# Side-chain replacements in a nanobody against a Gardnerella Clp protease N-terminal domain-containing protein

The target was a Clp protease N-terminal domain-containing protein from Gardnerella, possibly represented by just one domain. Its binding site combined polar and hydrophobic helical surfaces with the amino terminus and a loop carrying both positive and negative charge.

Target sequence: MEQKFTTLAQDALSDAVQSAAAAGNAQVDTLHLADALLRQEQGVVRALIAQAGADAQQIGSEIRNALVALPSSTGSTTTKPDASRQLLSALSQAEKEMRAMGDEYVSTEHMLIGIVASAPNAVADIFKKHNVSADALRKAVPTVRGGAKVTSPDAEGNYKALEKYSVDMTARAREGKLDPVIGRDQEI

Starting nanobody sequence: QVQLQESGGGLVQAGGSLRLSCAVSGSVFIPLYMDWYRQAPGKQRELVASLLVNGGTNYADSVKGRFTITRDNAKNTVYLQMNSLKPEDTAVYYCHAVILVRGTPIDGGHYWGQGTQVTVSS

Here is the predicted structure of the unmutated complex.
Amino acid sequence: MEQKFTTLAQDALSDAVQSAAAAGNAQVDTLHLADALLRQEQGVVRALIAQAGADAQQIGSEIRNALVALPSSTGSTTTKPDASRQLLSALSQAEKEMRAMGDEYVSTEHMLIGIVASAPNAVADIFKKHNVSADALRKAVPTVRGGAKVTSPDAEGNYKALEKYSVDMTARAREGKLDPVIGRDQEI
Amino acid sequence: QVQLQESGGGLVQAGGSLRLSCAVSGSVFIPLYMDWYRQAPGKQRELVASLLVNGGTNYADSVKGRFTITRDNAKNTVYLQMNSLKPEDTAVYYCHAVILVRGTPIDGGHYWGQGTQVTVSS
Repeated sequence: MEQKFTTLAQDALSDAVQSAAAAGNAQVDTLHLADALLRQEQGVVRALIAQAGADAQQIGSEIRNALVALPSSTGSTTTKPDASRQLLSALSQAEKEMRAMGDEYVSTEHMLIGIVASAPNAVADIFKKHNVSADALRKAVPTVRGGAKVTSPDAEGNYKALEKYSVDMTARAREGKLDPVIGRDQEI
Repeated sequence: QVQLQESGGGLVQAGGSLRLSCAVSGSVFIPLYMDWYRQAPGKQRELVASLLVNGGTNYADSVKGRFTITRDNAKNTVYLQMNSLKPEDTAVYYCHAVILVRGTPIDGGHYWGQGTQVTVSS
């Protein structure tokens, strides 16, 4: 069977792996994946949380605080981090969310819902404290993606295509006056 | 049952090239990353190249610019293209992966191939 993940979902997983390795964590956890999802500027995760009625910045801060509390080892390693059981459960649930929505690719919204719906895990506990259930996130999906289905590896880019285009036009006007050149090098 | 099988090793003269293949079989959900390691006689196993699920790569300093790791998702195969080979590249090369295996719940762990010998002469 072939795996089907969107480009942004693959990026979030790769970022989570790199973050765990850099922090000296033995496992890639739901905390690493959720942090990666929340840091994606082109992703839907922050919009999904906002649509569900919560403060994505506050949730992100609490996830980062939990990350620094994870066991860490110093020095170089000869093996890369494994996947935690909680991460495996969340990815299994994300695939179920994809199927339930009639989608063809596991996307970043499926991953977030999968994490929250596969309690217990530290991320699900944080979302519970903020009164955001998996059901609330599911109900927010149609609003955030405008009825689109995830049928290609780049589907999330299409959700934000018009929104990104509008933001890019505004950002170009302000960047001509305010942005440093160094910041643009990171985007290339 | 996930299995990794290396191929493409052999004897080559210094300055030559080889392409190693690592075929992945079994019910793979997602490879988080796939790597090539090598072990020369009397030395510890060392990381050579790494490939993340999104295509991001890392290389040991000793092979940068000479080796390239790539993936063919349709064939479930990872390659190590080795150019400008040196006698010090002589080793057994191992494919390694951290793989999520389809199941209920999804399982995962470290998987290793049996290795393929690369010998670079004079």

Residues were numbered sequentially along each chain, without an antibody numbering scheme. All structures and effects on binding came from computational prediction, not laboratory measurement. Each trial altered the template, the best binder so far, which was kept unless a variant improved on it.

## Trial 1: Asp35 to Ser

Compared with the template, the binder carrying Asp35 to Ser in CDR1 showed a large loss of predicted affinity. Asp35 had made only marginal contact with target Lys80, yet the variant could not be placed with confidence. A negative charge near that lysine may have mattered more than the contact suggested.

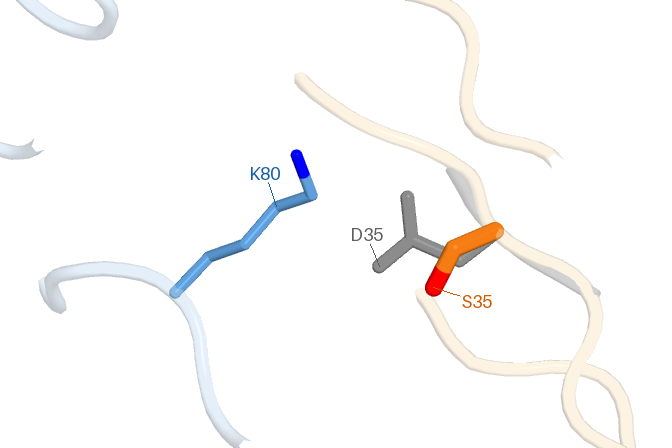
Asp35 to Ser beside target Lys80, with the old side chain gray, the new one orange and the target blue. In every panel, a dashed line is a polar contact in that particular model; some don't hold up in repeat predictions, and the text doesn't count them.

## Trial 2: Val28 to Ile and Val98 to Tyr

The predicted effect of Val28 to Ile with Val98 to Tyr was a large improvement in binding, and this variant became the template. In CDR1, Val28 had grazed target Met1, whereas Ile28 formed a backbone hydrogen bond with target Glu2. In CDR3, Val98 had scarcely reached target Pro81 and Asp82, whereas Tyr98 lay against Asp82 and Ala83 and hydrogen-bonded to the Ala83 backbone.

Binder Arg71 also gained a salt bridge with target Glu2. The longer, polar-tipped tyrosine plausibly filled a gap, but neither replacement was tested alone.

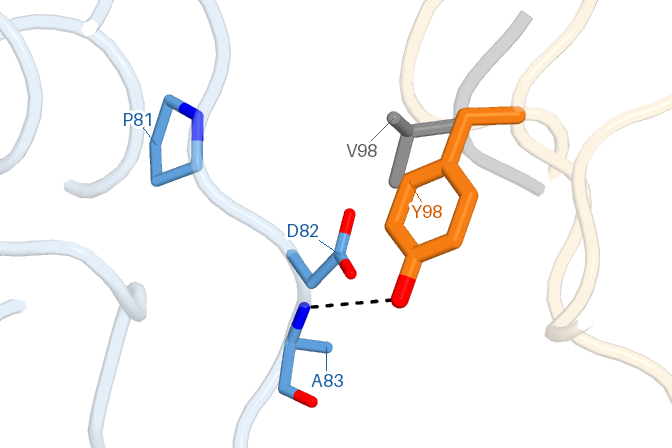
Val98 to Tyr beside target Pro81, Asp82 and Ala83.

## Trial 3: Phe29 to Ser

In the modelled complex, the Phe29 to Ser variant bound far less favorably than the template. Phe29 in CDR1 had rested against target Gln3, Leu91, Ser92 and Glu95. Serine retained only a hydrogen bond to the Gln3 backbone, and the binder shifted. The ring probably anchored it between the target's amino terminus and a helix.

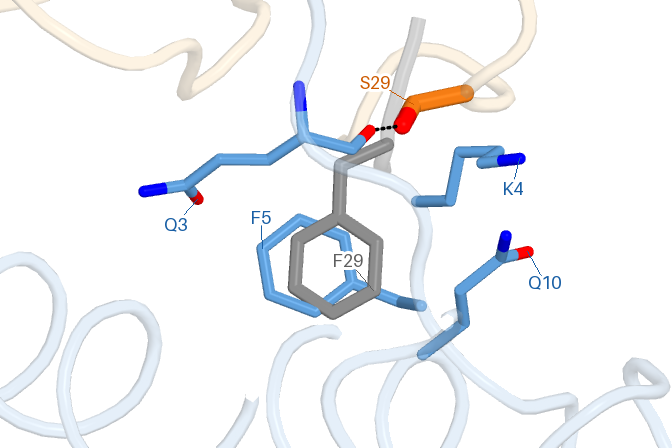
Phe29 to Ser with target Gln3, Lys4, Phe5 and Gln10.

## Trial 4: Tyr33 to Phe and Leu52 to Asp

The predicted affinity of the variant with Tyr33 to Phe and Leu52 to Asp came out far behind the template's. Phe33 still contacted target Val17 and Lys80 but, lacking a hydroxyl, lost the hydrogen bond to the target's Pro81 backbone. In CDR2, Leu52 had covered target Ser14, Val17 and Gln18, a patch that the charged aspartate hardly touched. The binder moved, and either replacement could have been responsible.

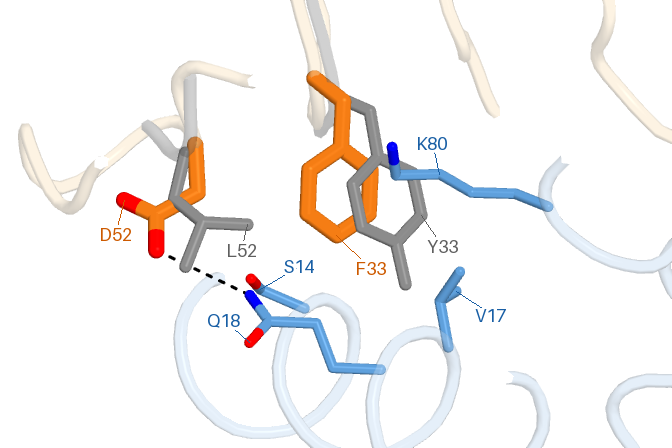
Tyr33 to Phe and Leu52 to Asp with target Ser14, Val17, Gln18 and Lys80.

## Trial 5: Leu100 to Met and Arg102 to Phe

Relative to the template, the binder carrying Leu100 to Met and Arg102 to Phe in CDR3 showed a steep drop in predicted affinity. No reliable binding pose emerged. Leu100 had contacted target Ala83 and Leu88, while Arg102 had formed a salt bridge with target Glu95, despite the like charge of target Arg99 nearby. Phenylalanine could not supply that bridge, although the methionine may also have contributed.

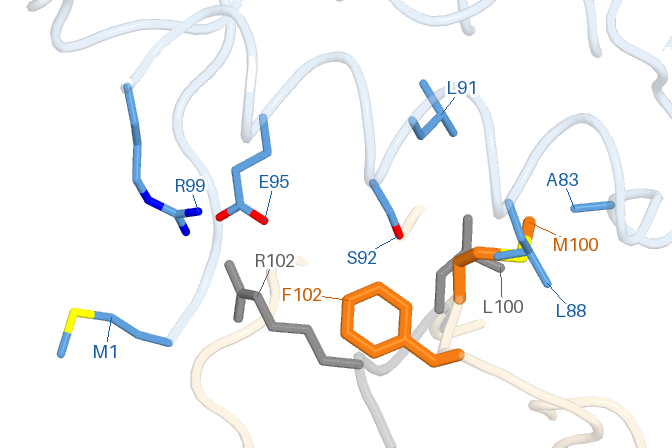
Leu100 to Met and Arg102 to Phe with target Ala83, Leu88, Glu95 and Arg99.

## Trial 6: Asn54 to Gln

The computed effect of Asn54 to Gln, judged against the template, was a large reduction in binding. Asn54 in CDR2 had nestled against target Gln10, Asp11 and Ser14, hydrogen-bonding to the last two. Glutamine touched target Ser14 and Asp15 without those bonds, and the pose changed. One extra methylene apparently carried the amide out of register.

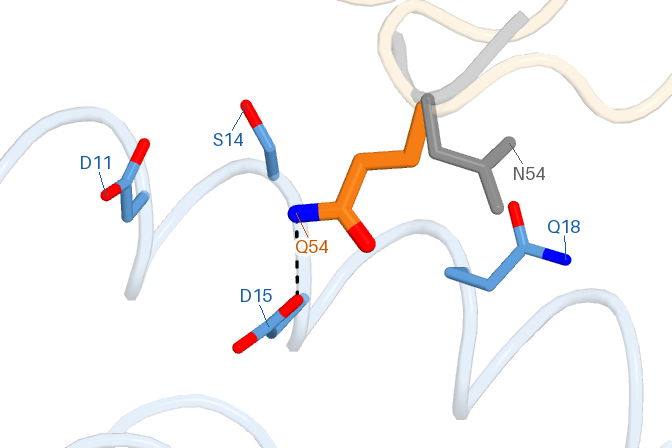
Asn54 to Gln with target Asp11, Ser14, Asp15 and Gln18.

## Trial 7: Ile30 to Ala

The Ile30 to Ala variant was predicted to bind more favorably than the template and succeeded it. Ile30 in CDR1 had contacted target Phe5 and Leu91, and alanine kept only Phe5. Binder Leu47 also lost contact with target Lys80. These losses did not explain the gain, though a smaller side chain may have eased crowding.

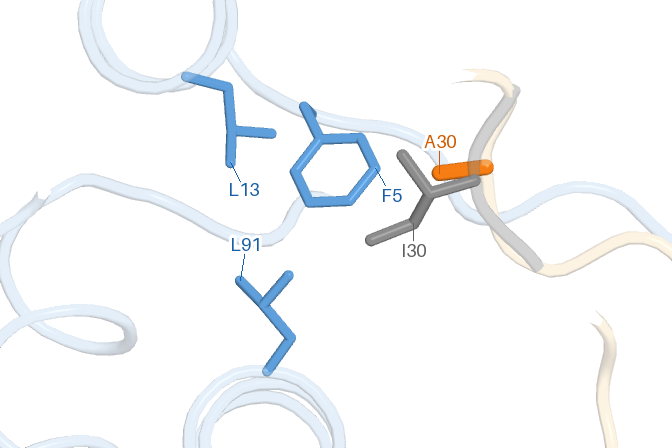
Ile30 to Ala with target Phe5, Leu13 and Leu91.

## Trial 8: Ile106 to Leu and Asp107 to Val

Set against the template, the modelled affinity of the variant with Ile106 to Leu and Asp107 to Val fell far behind. Both CDR3 positions changed partners as the binder shifted. Residue 106 moved from target Ser92 to Ala83, and residue 107 went from grazing target Leu88 to contacting Lys80, Asp82 and the Ala83 backbone. Binder Tyr33 lost target Val17, so the new contacts may have cost established ones.

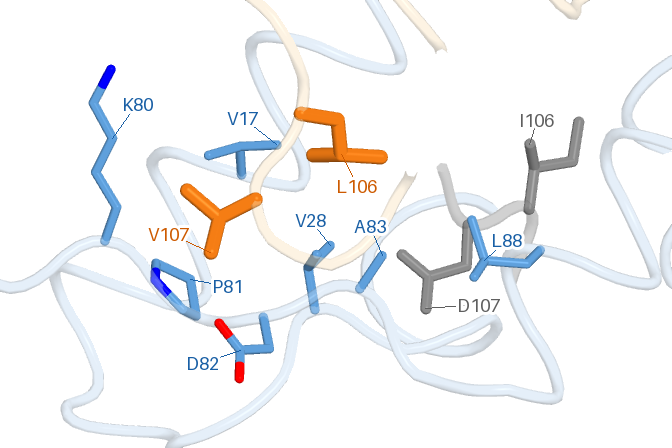
Ile106 to Leu and Asp107 to Val with target Lys80, Asp82, Ala83 and Leu88.

## Trial 9: Asn54 to Ser and Asp107 to Val

The binder carrying Asn54 to Ser and Asp107 to Val showed much lower predicted affinity than the template. Ser54 lost the asparagine's hydrogen bonds and only brushed target Ser14, with which binder Leu52 also lost contact. Val107, like the aspartate, hardly touched target Leu88. Serine seemed too short for its site, but the valine's share of the loss remained unknown.

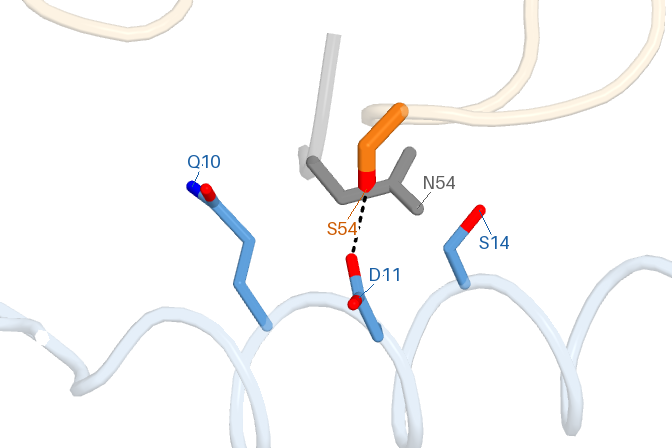
Asn54 to Ser with target Gln10, Asp11 and Ser14.

## Trial 10: Leu52 to Lys and His110 to Tyr

The modelled effect of Leu52 to Lys with His110 to Tyr was much weaker binding than the template's. Leu52 had lain against target Ser14 and Gln18, whereas lysine found no stable partner. In CDR3, Tyr110 lost the histidine's hydrogen bond to target Asp82. The binder moved, and its Ser50 no longer bonded to target Lys80. Both charged residues tried at position 52 thus lost packing, although each had a second replacement alongside.

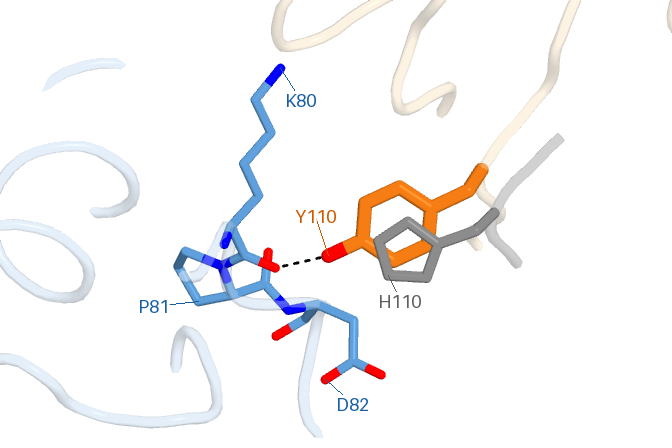
His110 to Tyr with target Lys80, Pro81 and Asp82.

## Trial 11: Tyr33 to Glu and Val53 to Tyr

In the computed complex, the variant with Tyr33 to Glu and Val53 to Tyr bound far less favorably than the template. Its position on the target was uncertain. Tyr33 had contacted target Val17 and Lys80 and bonded to the Lys80 and Pro81 backbone, while Val53 had touched target Gln10 and Leu13. Loss of the ring at 33, added bulk at 53, or both could have accounted for the result.

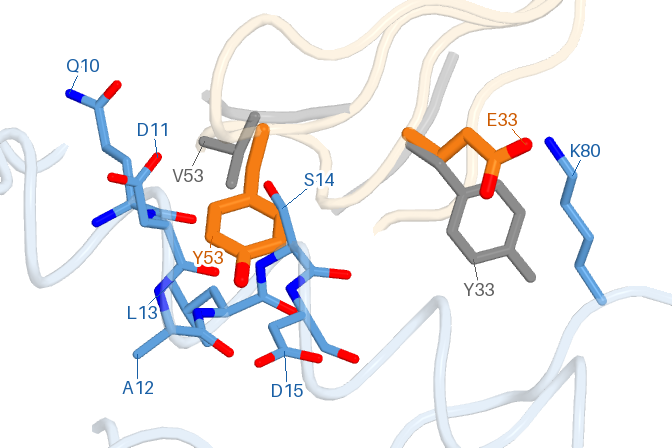
Tyr33 to Glu and Val53 to Tyr with target Gln10, Leu13, Ser14 and Lys80.

## Trial 12: Ile106 to Thr

The expected affinity of the Ile106 to Thr variant came out far behind the template's. Isoleucine had packed against target Ser92, whereas threonine made only glancing contact with target Leu88 and Ser92. The smaller, more polar side chain probably covered this partly hydrophobic helix face poorly.

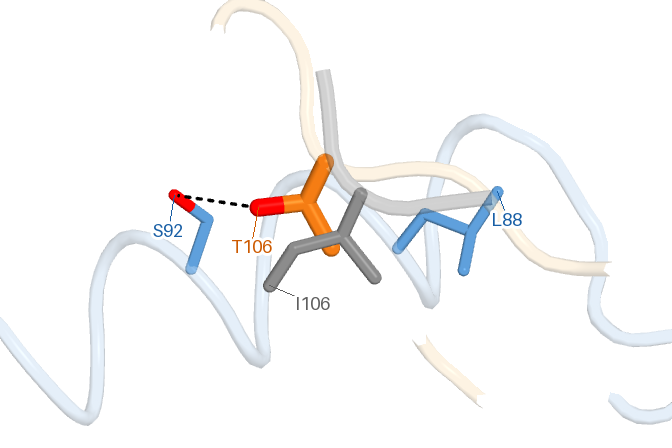
Ile106 to Thr with target Leu88 and Ser92.

## Trial 13: Asn54 to Pro

Compared with the template, the binder carrying Asn54 to Pro showed a loss of predicted affinity. Proline preserved contact with target Gln10 and Ser14 and the backbone hydrogen bond to Ser14, but lost the side-chain bonds to Asp11 and Ser14. This partial retention may explain why the penalty was milder than with glutamine.

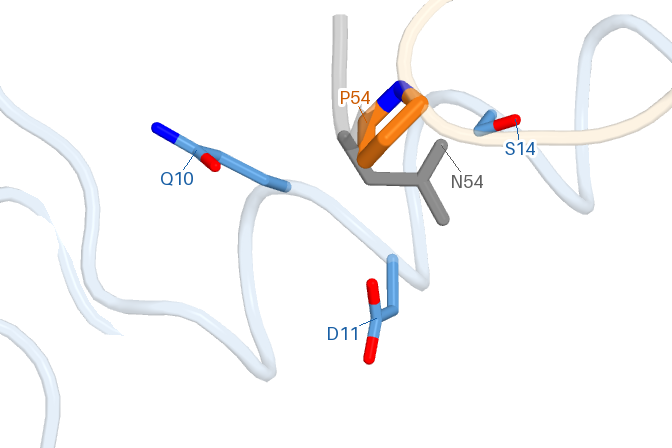
Asn54 to Pro with target Gln10, Asp11 and Ser14.

## Trial 14: Tyr33 to Val and His110 to Asn

The predicted effect of Tyr33 to Val with His110 to Asn, judged against the template, was a reduction in binding. Val33 still touched target Val17 and Lys80 but made no hydrogen bonds. Asn110 kept the bond to target Asp82 and added others to Thr79 and the Lys80 backbone. These evidently did not compensate for a shifted pose in which binder Phe29, Ala30 and Leu52 lost contacts.

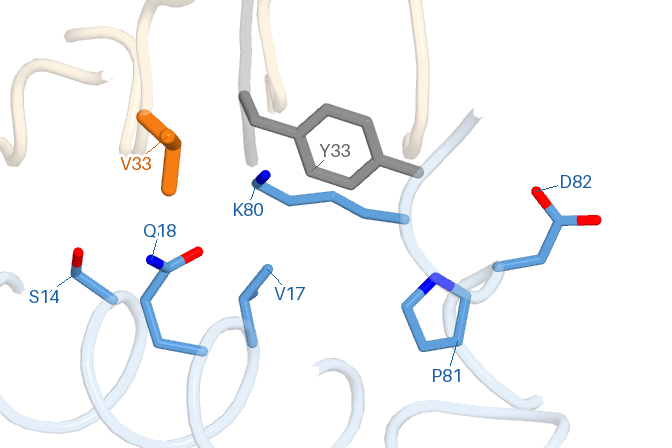
Tyr33 to Val with target Val17, Lys80 and Pro81.

## Trial 15: Val53 to Leu and Ile106 to Leu

In the modelled complex, the variant with Val53 to Leu and Ile106 to Leu bound more favorably than the template and became the new one. Leu53 kept target Gln10, gave up Leu13 and formed a backbone hydrogen bond to Ser14. Leu106 exchanged target Ser92 for Leu88 and Leu91, a plausibly better hydrophobic match.

Neither replacement was isolated. Leu106 had also appeared in the much weaker variant of trial 8, so its effect seemed to depend on the accompanying change.

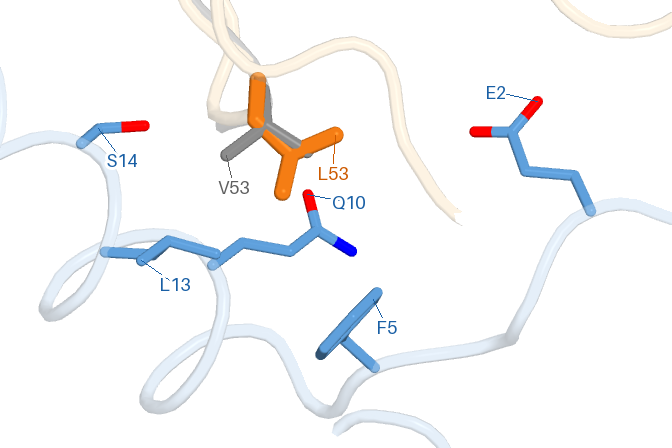
Val53 to Leu with target Gln10, Leu13 and Ser14.

## Trial 16: Pro31 to Ile and His110 to Arg

The predicted affinity of the variant with Pro31 to Ile and His110 to Arg came out about even with the template's, and neither replacement was retained. Residue 31 only grazed target Glu2 in both forms. Arg110 replaced the hydrogen bond to target Asp82 with a salt bridge and also bonded to the Lys80 backbone. Binder Leu52 lost target Val17, which may have offset these additions.

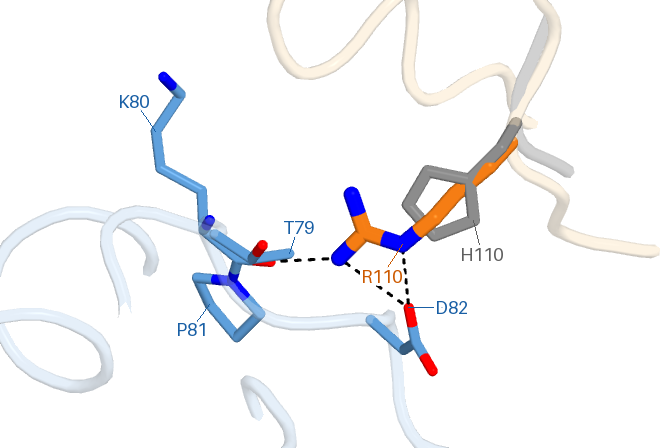
His110 to Arg with target Thr79, Lys80, Pro81 and Asp82.

## Trial 17: Arg102 to Leu and His110 to Phe

Relative to the template, the binder carrying Arg102 to Leu and His110 to Phe showed a large loss of computed affinity. The prediction settled on no dependable pose. Arg102 had engaged target Glu95 and the Met1 backbone, and His110 had bonded to target Asp82. Neither nonpolar side chain could make such interactions, which probably left both acidic residues without these partners.

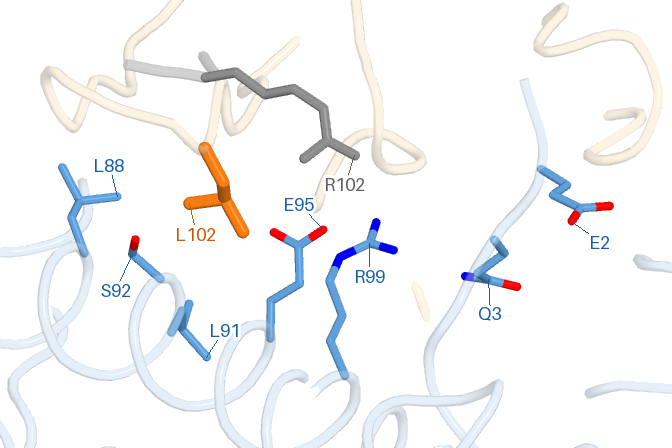
Arg102 to Leu with target Leu91, Ser92, Glu95 and Arg99.

## Trial 18: Tyr98 to Ala and Asp107 to Glu

The predicted effect of Tyr98 to Ala with Asp107 to Glu was a large reduction in binding from the template. No trustworthy complex was obtained. Alanine could not reproduce the tyrosine's packing against target Asp82 and Ala83 or its hydrogen bond. Asp107 had only brushed target Leu88, but every variant that changed it fared poorly, so a role in shaping CDR3 could not be excluded.

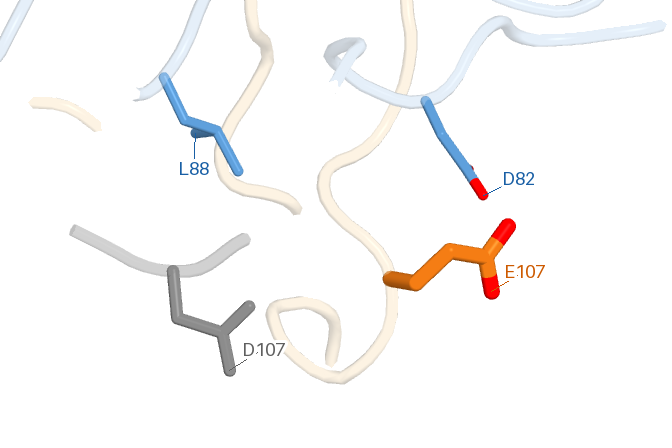
Asp107 to Glu with target Asp82 and Leu88.

## Final design and requirements of the target

The best design was that of trial 15, carrying Val28 to Ile, Ile30 to Ala, Val53 to Leu, Val98 to Tyr and Ile106 to Leu. It was predicted to bind far better than the starting nanobody, with a confidently modelled interface.

Final sequence: QVQLQESGGGLVQAGGSLRLSCAVSGSIFAPLYMDWYRQAPGKQRELVASLLLNGGTNYADSVKGRFTITRDNAKNTVYLQMNSLKPEDTAVYYCHAYILVRGTPLDGGHYWGQGTQVTVSS

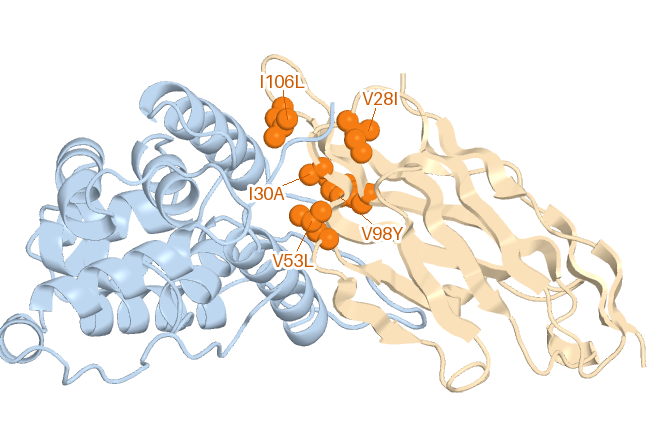
The final complex, with the target pale blue, the binder pale orange and side chains differing from the start as orange spheres.

Single replacements gave the clearest evidence. The predictions favored an aromatic ring at binder position 29, against target Gln3, Phe5 and Glu95, with a small residue at 30. They also favored aspartate at 35, which formed a salt bridge with target Lys80 in the final design, and asparagine at 54 for bonding to target Asp11 and Ser14. Position 106 suited a sizeable aliphatic side chain, with leucine reaching target Leu88 and Leu91.

Paired replacements suggested, less firmly, tyrosines at binder positions 33 and 98 for packing and hydrogen bonding along the target's Lys80 to Ala83 loop. They also pointed to leucines at 52 and 53 against the helix bearing target Ser14, arginine at 102 opposite target Glu95, and histidine or arginine at 110 beside target Asp82. The predictions disfavored small polar residues at 29, 35 and 106, and any tested substitute for Asn54. Variants with a charge at 52, a nonpolar residue at 102 or a replacement for Asp107 were likewise predicted to bind much less well.